# A helical minibinder for a Stigmatella receiver domain

The target is a response regulator receiver domain-containing protein from Stigmatella, and the sequence here may be just one domain of it. The site is a helix bearing both acidic and hydrophobic side chains, together with a nearby loop and the start of another helix.

Target sequence: MRTRPRVLVLNGSEDLLEVLSEVLEMAGFEVQTARIPDLERGRVDVRELFRSFEPRAVVFDLSLPYKRSWDFLQRVKALPEAQGRAFVITTANARAAAHLTGPDALELVLKPYDLAELTRRVAHAVDMPLDAEDAPRWGPDLRTH

Starting binder, 85 residues: DHERNRKIIDTLALRLIYNAGRTREGFLNAMANADKLGLTEADMEQKRRDFVERTEKYGRLMPIILDFLEQHIKAEAADKAASGQ

Backbone model:
């Protein structure tokens, strides 16, 4: 039985976290979520989250204010527990992201969410093959219309 | 890519509908067969809460899912118009 790659999704919106979690689970990932403000305030211990879940990829929403959001992302990436994890960034402002990102191995998906692109980027980040012509994990039209 | 996004969104919406429907069926089955299944009042209350919770989740998430669906339908139509289809 194949182990599903673990993905941690970080966003400011609890409802959007739940939607993204469902989408990624349908694609074959094991998902946990956390609200970025809860991590920033220390209400959820980000180091313990990495230790207990051991995600292979992190989906991070880079949002306004972008400098603060980017600075927090850098603090998360600097954690010893985050080393070796891939980071996939979602943002509505690619120019802001380009100014802030360096030669890091980042995967970027623009808003509004292109869910197919998000899934493809996450799969690439964890070296999981996705065939555009074959999507058994998606459960395409197995149900009637 | 538009077709793939639409299939993802449609599958998600159907999954939410099925999950709510399945918890409803589980609750109704428990009501009809509680004695045979040895279910307590606490078990029945938990099954009722599960059904209500799944229905509320459907109501919370469906508007978001429909917004995604509408965006991709409009984008597909715009792409087809630009390509002469």
């Amino acid at each position: 039985m194949r182990t599903r790659p673990r993905v941690l999704v970080l966003n400011g919106s609890e409802d959007l976290l739940e939607v993204l979690s469902e989408v990624l689970e349908m694609a074959g990932f094991e998902v946990q979520t956390a609200r970025i403000p809860d991590l920033e305030r220390g209400r959820v211990d980000v180091r313990e989250l990495f230790r207990s879940f051991e995600p292979r990829a992190v989906v991070f929403d880079l949002s306004l204010p972008y400098k603060r959001s980017w600075d927090f992302l850098q603090r998360v990436k600097a954690l010893p527990e985050a080393q070796g994890r891939a980071f996939v960034i979602t943002t509505a402002n690619a120019r802001a992201a380009a100014h802030l990102t360096g030669p890091d191995a980042l995967e970027l998906v623009l808003k509004p969410y292109d869910l197919a692109e998000l899934t493809r980027r996450v799969a690439h980040a964890v070296d999981m093959p996705l065939d555009a012509e074959d999507a058994p994990r998606w459960g395409p039209d197995l149900r009637t219309h | 890519d538009h077709e793939r996004n639409r299939k993802i969104i449609d599958t998600l919406a159907l999954r939410l509908i099925y999950n709510a429907g399945r918890t409803r069926e589980g609750f109704l089955n428990a009501m009809a067969n509680a004695d045979k299944l040895g279910l307590t009042e606490a078990d029945m209350e938990q099954k009722r809460r599960d059904f209500v919770e799944r229905t509320e989740k459907y109501g919370r998430l469906m508007p978001i899912i429909l917004d995604f669906l509408e965006q991709h339908i409009k984008a597909e139509a715009a792409d087809k118009a630009a390509s002469g289809q």

The binder lays two helices across this site. The first runs from the target's Leu115 and Ala116 toward Glu22 and Met26, and the second from Asp15 and Glu18, over Val19, to Tyr113.

All structures and effects on binding here are computed, with a model's interface score standing in for measurement. Each mutant is compared with the parent, meaning the best design so far.

## Around the target's Ala116 and Tyr113

The binder's Arg4 rests against the target's Ala116, so what does R4V do? Computed binding goes up, and this mutant becomes the parent. Val4 keeps the Ala116 contact, although two contacts elsewhere drop away. Alanine offers arginine no charge to pair with, so a nonpolar neighbor probably suits it better.

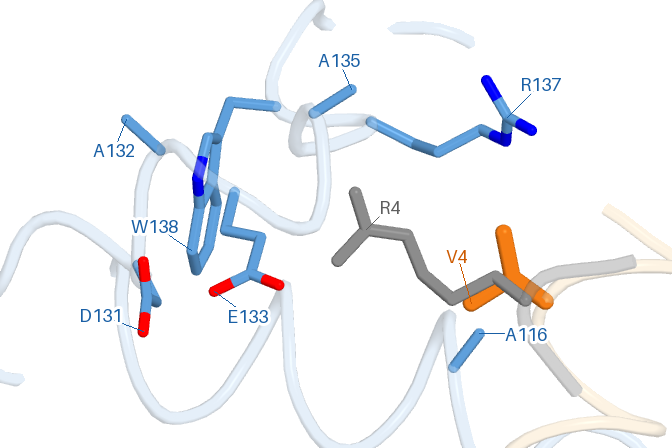
R4V near the target's Ala116 and Trp138, with the old side chain in gray, the new one in orange and target residues in blue. Dashes in these pictures mark polar contacts in a single prediction; the discussion ignores those that don't recur across predictions.

On the binder's second helix, Phe68 touches the target's Val19, Pro112, Tyr113 and Leu115, while Gln71 touches Tyr113. How does F68L/Q71N fare? It is predicted to bind more weakly. Leu68 only grazes those four residues, and Asn71 meets Pro112 instead of Tyr113. A looser hydrophobic fit is plausible, but this pair cannot separate the two swaps.

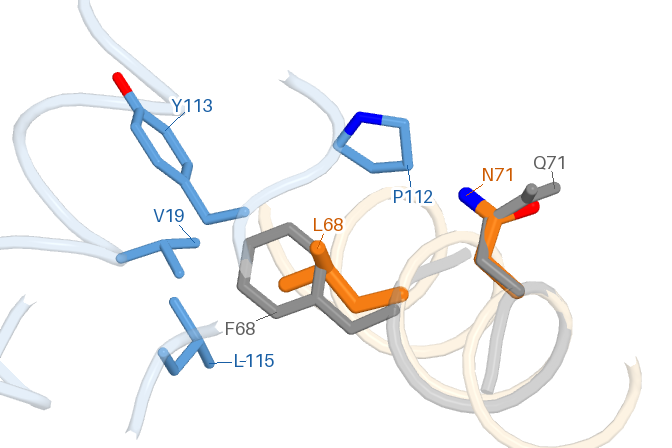
F68L/Q71N with the target's Val19, Pro112, Tyr113 and Leu115.

## Along the target's Val19 helix

What about L12H, at a binder leucine lying against the target's Val19 and Glu22? The mutant is far inferior by the score, and the model cannot place it with confidence. Histidine's polar ring is probably a poor substitute for leucine against the nonpolar Val19.

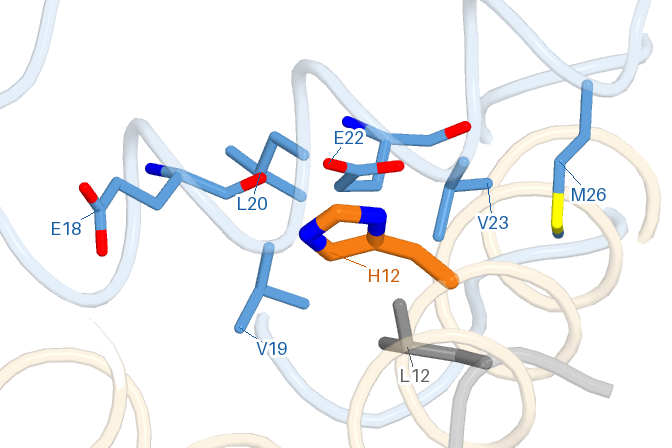
L12H overlaid on the parent's pose, near the target's Val19, Glu22, Val23 and Met26.

The binder's Leu61 nestles among the target's Asp15, Glu18 and Val19. What happens with the larger side chain of L61F? Computed binding falls steeply, and no reliable complex emerges. The ring stays hydrophobic but may be too bulky for the space.

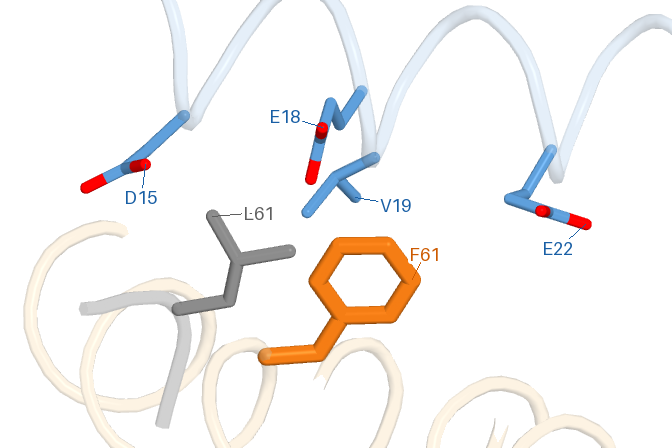
L61F beside the target's Asp15, Glu18, Val19 and Glu22.

And L61V, which puts a smaller residue against the same three? This too is expected to be a much weaker binder, with an uncertain pose. Valine is shorter and branches next to the backbone, so it may not reach. Together, the two mutants suggest that leucine's shape matters as well as its hydrophobicity.

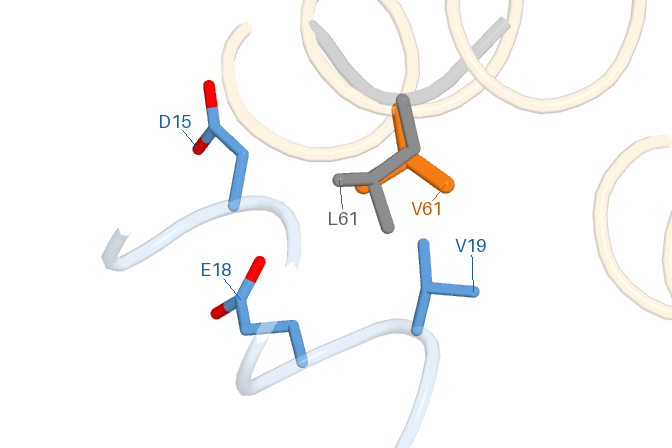
L61V overlaid on the parent's pose, with the target's Asp15, Glu18 and Val19.

## The target's Leu115 patch and its edges

F68L/D79E changes the binder ring that sits on the target's Val19, Pro112, Tyr113 and Leu115, plus an aspartate with no lasting target contact. Where does that leave the design? It is inferior by the score. Neither new residue holds on to the target, though the binder's Ile9 now reaches Leu115. Suspicion falls on the swap shared with F68L/Q71N, but again it has company.

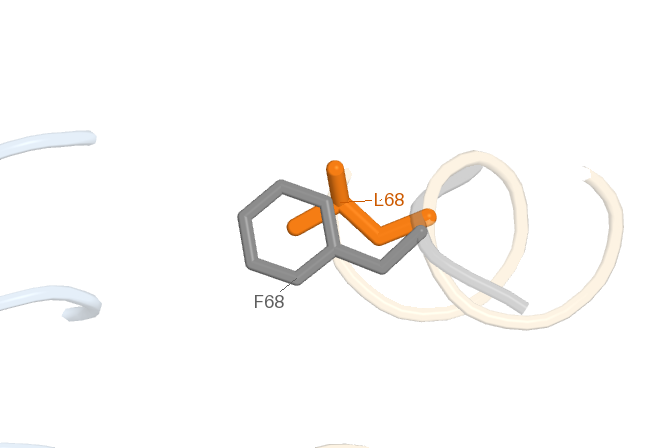
F68L, with no target residue close enough to be drawn.

The binder's Val4 touches the target's Ala116, and its Ile64 touches Asp15. What comes of V4Y/I64V? The pair is predicted to bind more tightly, and both swaps pass into the parent. Tyr4 spans the target's Ala116 and Trp138, and Val64 settles on Val19. The binder's Leu12 also trades Glu22 for Val23 and Met26, while its Asn5 loses a hydrogen bond to Asp114. Better matching of nonpolar surfaces may explain the gain, though neither swap can be credited alone.

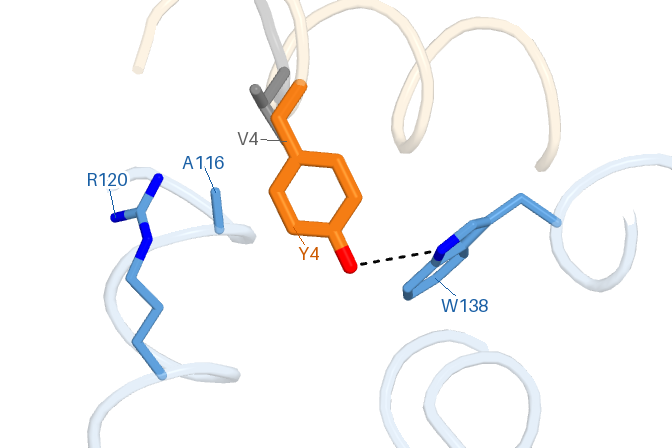
V4Y near the target's Ala116, Arg120 and Trp138.

With the binder's Tyr4 now on the target's Ala116 and Trp138, what does Y4R bring? Computed binding drops sharply, and the pose becomes unreliable. As with R4V, the uncharged residue comes out ahead, perhaps because it suits Ala116 and avoids repelling the target's nearby Arg120. The starting design docked with arginine here, so the size of the penalty may depend on context.

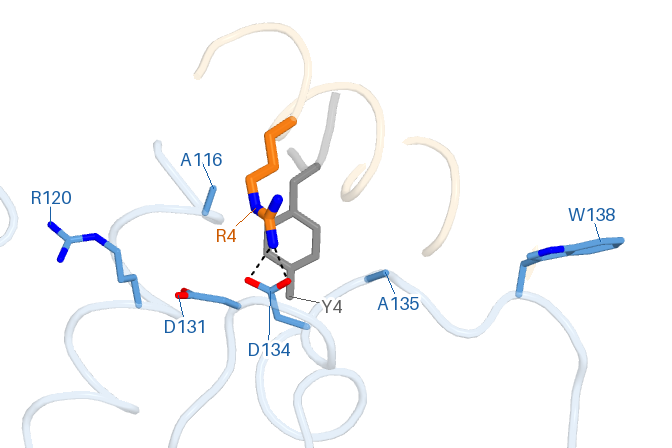
Y4R with target residues including Ala116, Arg120, Asp134 and Trp138.

## The acidic rim and the hydrophobic center

The binder's Arg60 forms salt bridges with the target's Asp15 and Glu18. How does the interface respond to R60E? The mutant is expected to be a far weaker binder and has no dependable pose. A glutamate facing two carboxylates likely turns attraction into repulsion.

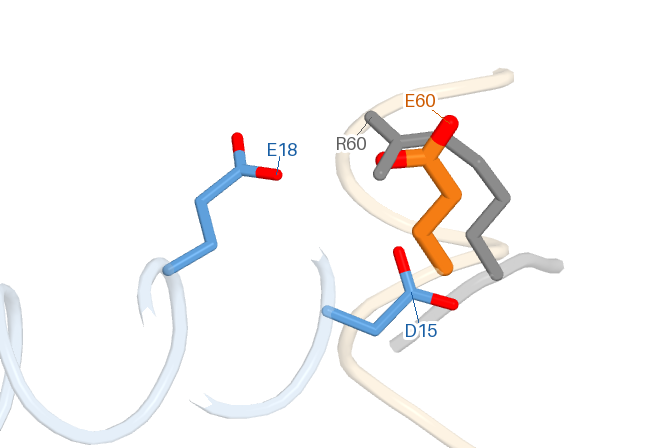
R60E overlaid on the parent's pose, with the target's Asp15 and Glu18.

What does I8P do to a binder residue tucked against the target's Val23, Leu115, Ala116 and Trp138? It is greatly inferior by the score, with no trustworthy placement. Proline offers less reach and lacks the backbone NH that a helix needs, so both packing and the helix itself may suffer.

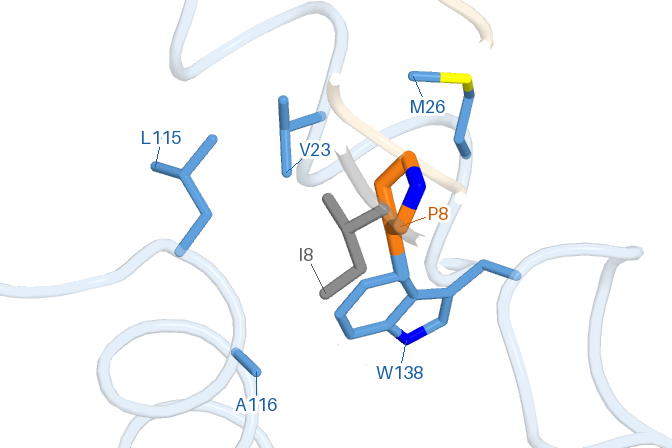
I8P among the target's Val23, Met26, Leu115, Ala116 and Trp138.

And if I8V trims just one carbon from the isoleucine in that pocket? Computed binding still goes down a long way, and the docking is again uncertain. Since valine is much easier on a helix than proline, the pocket seems to need isoleucine's full length.

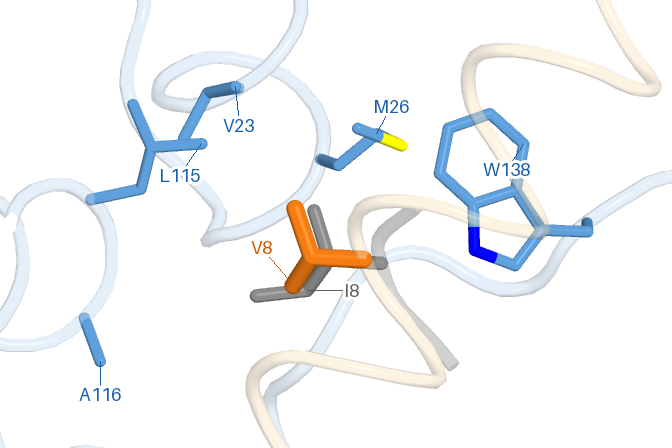
I8V among the target's Val23, Met26, Leu115, Ala116 and Trp138.

In this parent, the binder's Phe68 sits on the target's Leu16, Tyr113 and Leu115. What is the effect of the hydroxyl added by F68Y? The mutant is predicted to bind much more weakly, and the model finds no convincing complex. The hydroxyl may crowd a snug pocket or be buried without a hydrogen-bond partner.

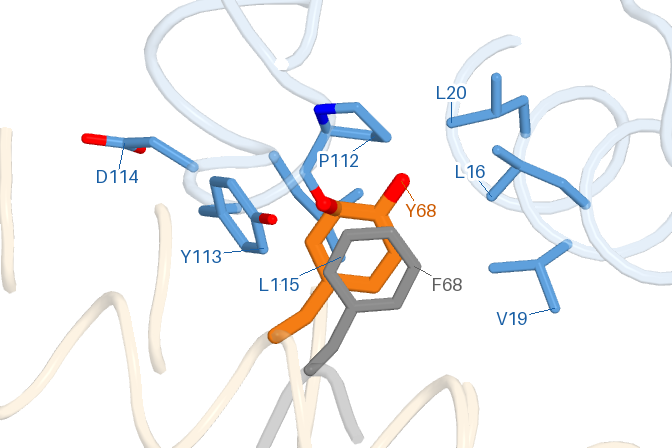
F68Y with target residues including Leu16, Val19, Tyr113 and Leu115.

The binder's Arg15 lies on the target's Met26, while its Arg22 makes no consistent contact. How does R15N/R22E turn out? It is far inferior by the score and cannot be placed reliably. Asparagine may be too short to cover Met26, and both swaps make the binder more negative beside an acidic site. Either could contribute.

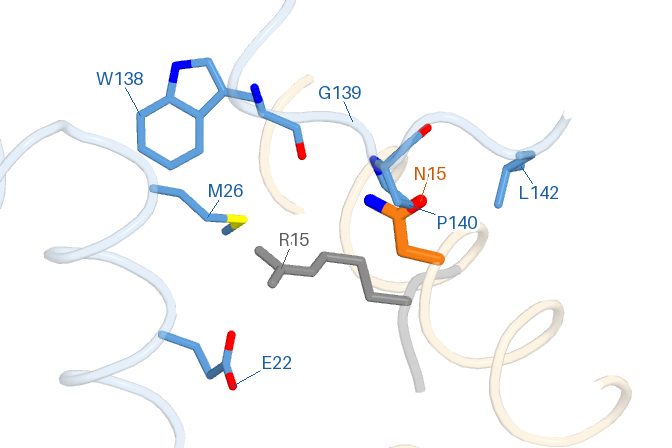
R15N overlaid on the parent's pose, near the target's Glu22, Met26 and Trp138.

## The binder's N-terminus and second helix

What follows from D1S/V64I, given that the binder's Asp1 brushes the target's Ala116 and Arg120 and its Val64 rests on Val19? The mutant is expected to be a weaker binder. Ser1 makes no lasting contact, while Ile64 touches the target's Asp15, Leu16 and Val19. The binder's Asn5 regains its hydrogen bond to Asp114, but Leu12 leaves Val23 and Met26 for Glu22. The extra bulk may shift the helices, although the two swaps cannot be disentangled.

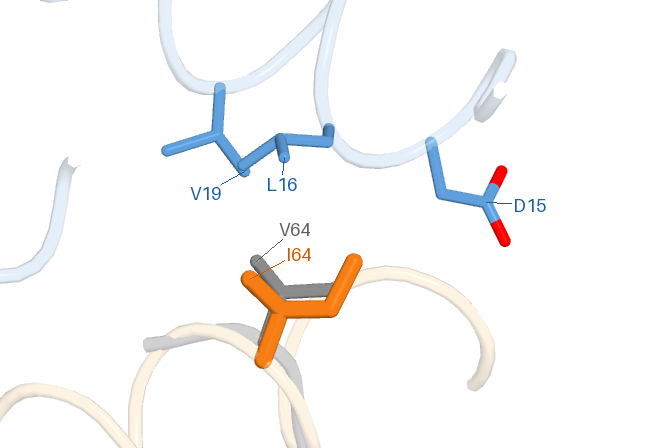
V64I beside the target's Asp15, Leu16 and Val19.

The binder's Glu70 has no stable contact with the target. What does reversing its charge with E70K do? Computed binding goes up substantially, and the mutant takes over as parent. Lys70 has no steady partner either. Elsewhere, the binder's Leu12 and Arg60 add packing on the target's Glu22 and Asp15, while its Lys57 loses salt bridges to Glu18 and Glu22. These contacts do not explain the gain, which may come from longer-range attraction to the acidic surface.

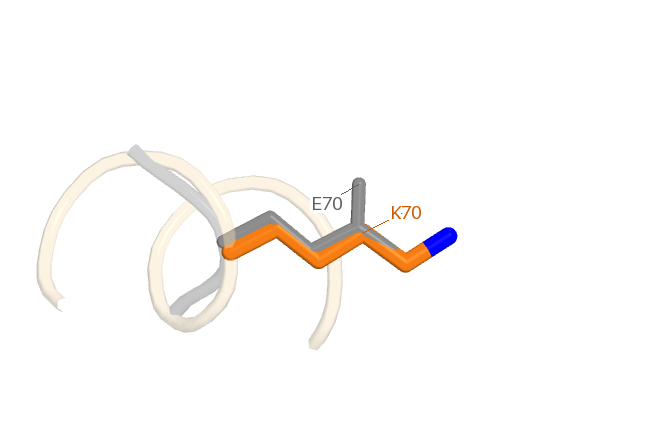
E70K, with no target residue close enough to be drawn.

What does F68L do by itself, replacing the binder ring held against the target's Leu16, Tyr113 and Leu115? It is predicted to bind far more weakly. Leu68 merely skims Val19 and Tyr113, and polar contacts regained by the binder's Asn5 and Lys57 do not compensate. This isolates the swap and suggests that leucine underfills the pocket.

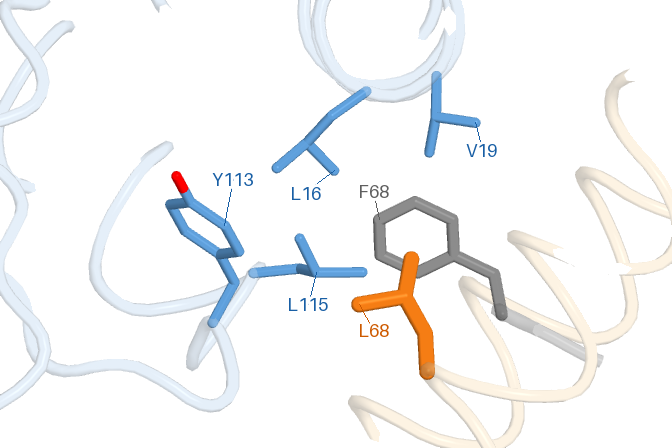
F68L with the target's Leu16, Val19, Tyr113 and Leu115.

The binder's Leu61 still meets the target's Asp15, Glu18 and Val19, so how does L61V fare in the Lys70 parent? Once more it is much inferior by the score, with a doubtful pose. The added positive charge apparently cannot make up for the shorter side chain.

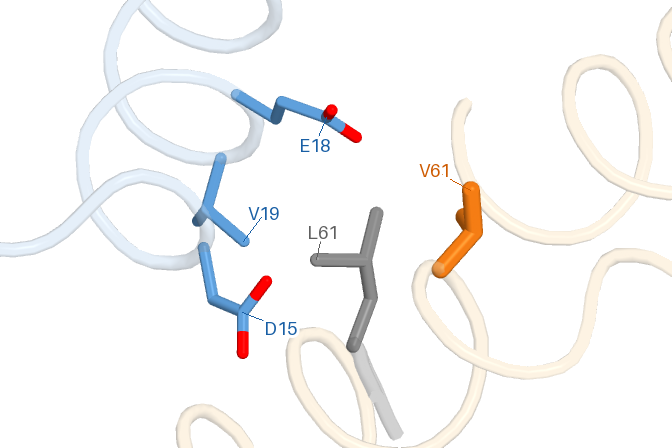
L61V overlaid on the Lys70 parent's pose, with the target's Asp15, Glu18 and Val19.

## The flanks, by the target's Glu18 and Glu22

The binder's Asp1 and Lys57 only lightly touch the target's Ala116 and Glu18, respectively. What about D1Y/K57L? Computed binding goes down heavily, and no credible complex forms. Such faint contacts hardly account for that. Losing a positive charge near the target's glutamates could matter, as could a bulky ring at the terminus.

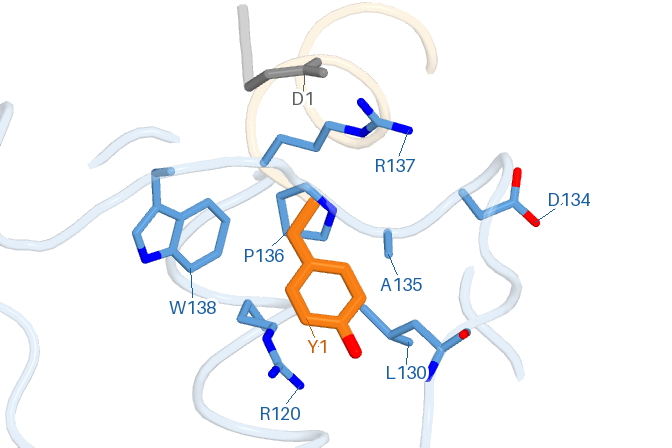
D1Y overlaid on the parent's pose, near the target's Arg120, Asp134, Pro136 and Trp138.

The binder's Arg15 now forms a salt bridge with the target's Glu22 as well as lying on Met26. How does glutamine compare, in R15Q? The mutant is expected to be a much weaker binder, and its position on the target is uncertain. Like asparagine, glutamine is neutral and shorter, which suggests that arginine's charge, reach or both are needed.

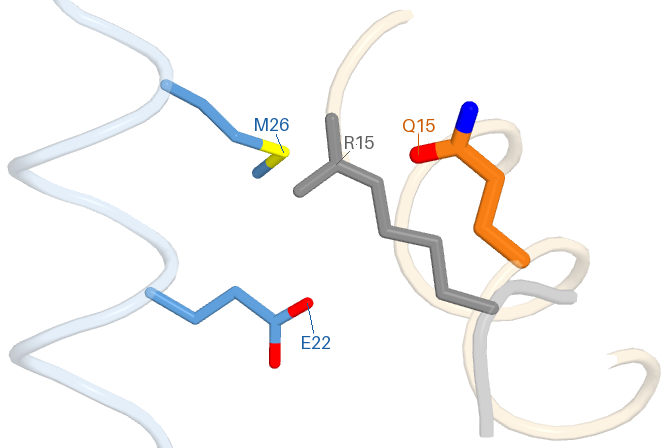
R15Q overlaid on the parent's pose, with the target's Glu22 and Met26.

## What the target wants

The best design carries R4Y/I64V/E70K relative to the start. It is predicted to bind far more tightly, and its modelled interface is confident.

Final sequence: DHEYNRKIIDTLALRLIYNAGRTREGFLNAMANADKLGLTEADMEQKRRDFVERTEKYGRLMPVILDFLKQHIKAEAADKAASGQ

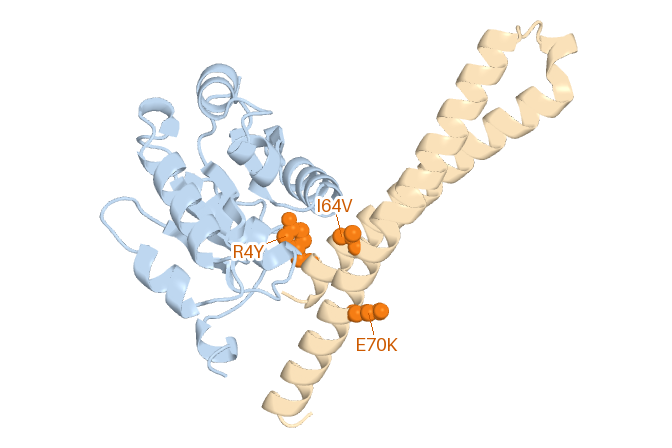
The final complex, with the target in pale blue, the binder in pale orange and side chains that differ from the start as orange spheres.

The predictions favor a closely fitted hydrophobic center. The binder's Ile8 fills the space by the target's Val23, Leu115 and Ala116, and its Leu12 covers Val23 and Met26. On the second helix, Leu61 lies over the target's Val19, and Phe68 against Leu16, Tyr113 and Leu115. They also favor valine or tyrosine over arginine at binder position 4, where Tyr4 ends up on the target's Ala116 and Pro136. Val64 appears to suit the target's Val19, though it was never tested alone.

Around that center, the predictions favor long, positive side chains: the binder's Arg15 for the target's Glu22 and Met26, Arg60 for Asp15 and Glu18, and lysine at position 70 even without direct contact. The binder's Asn5, never varied, hydrogen-bonds to the backbone of the target's Leu115 and Ala116.

The changes they disfavor are shrinking the binder's Ile8, Leu61 or Phe68, enlarging Leu61, adding polar groups at 12 or 68, putting proline at 8, and removing or reversing the positive charges that face the target's acidic rim.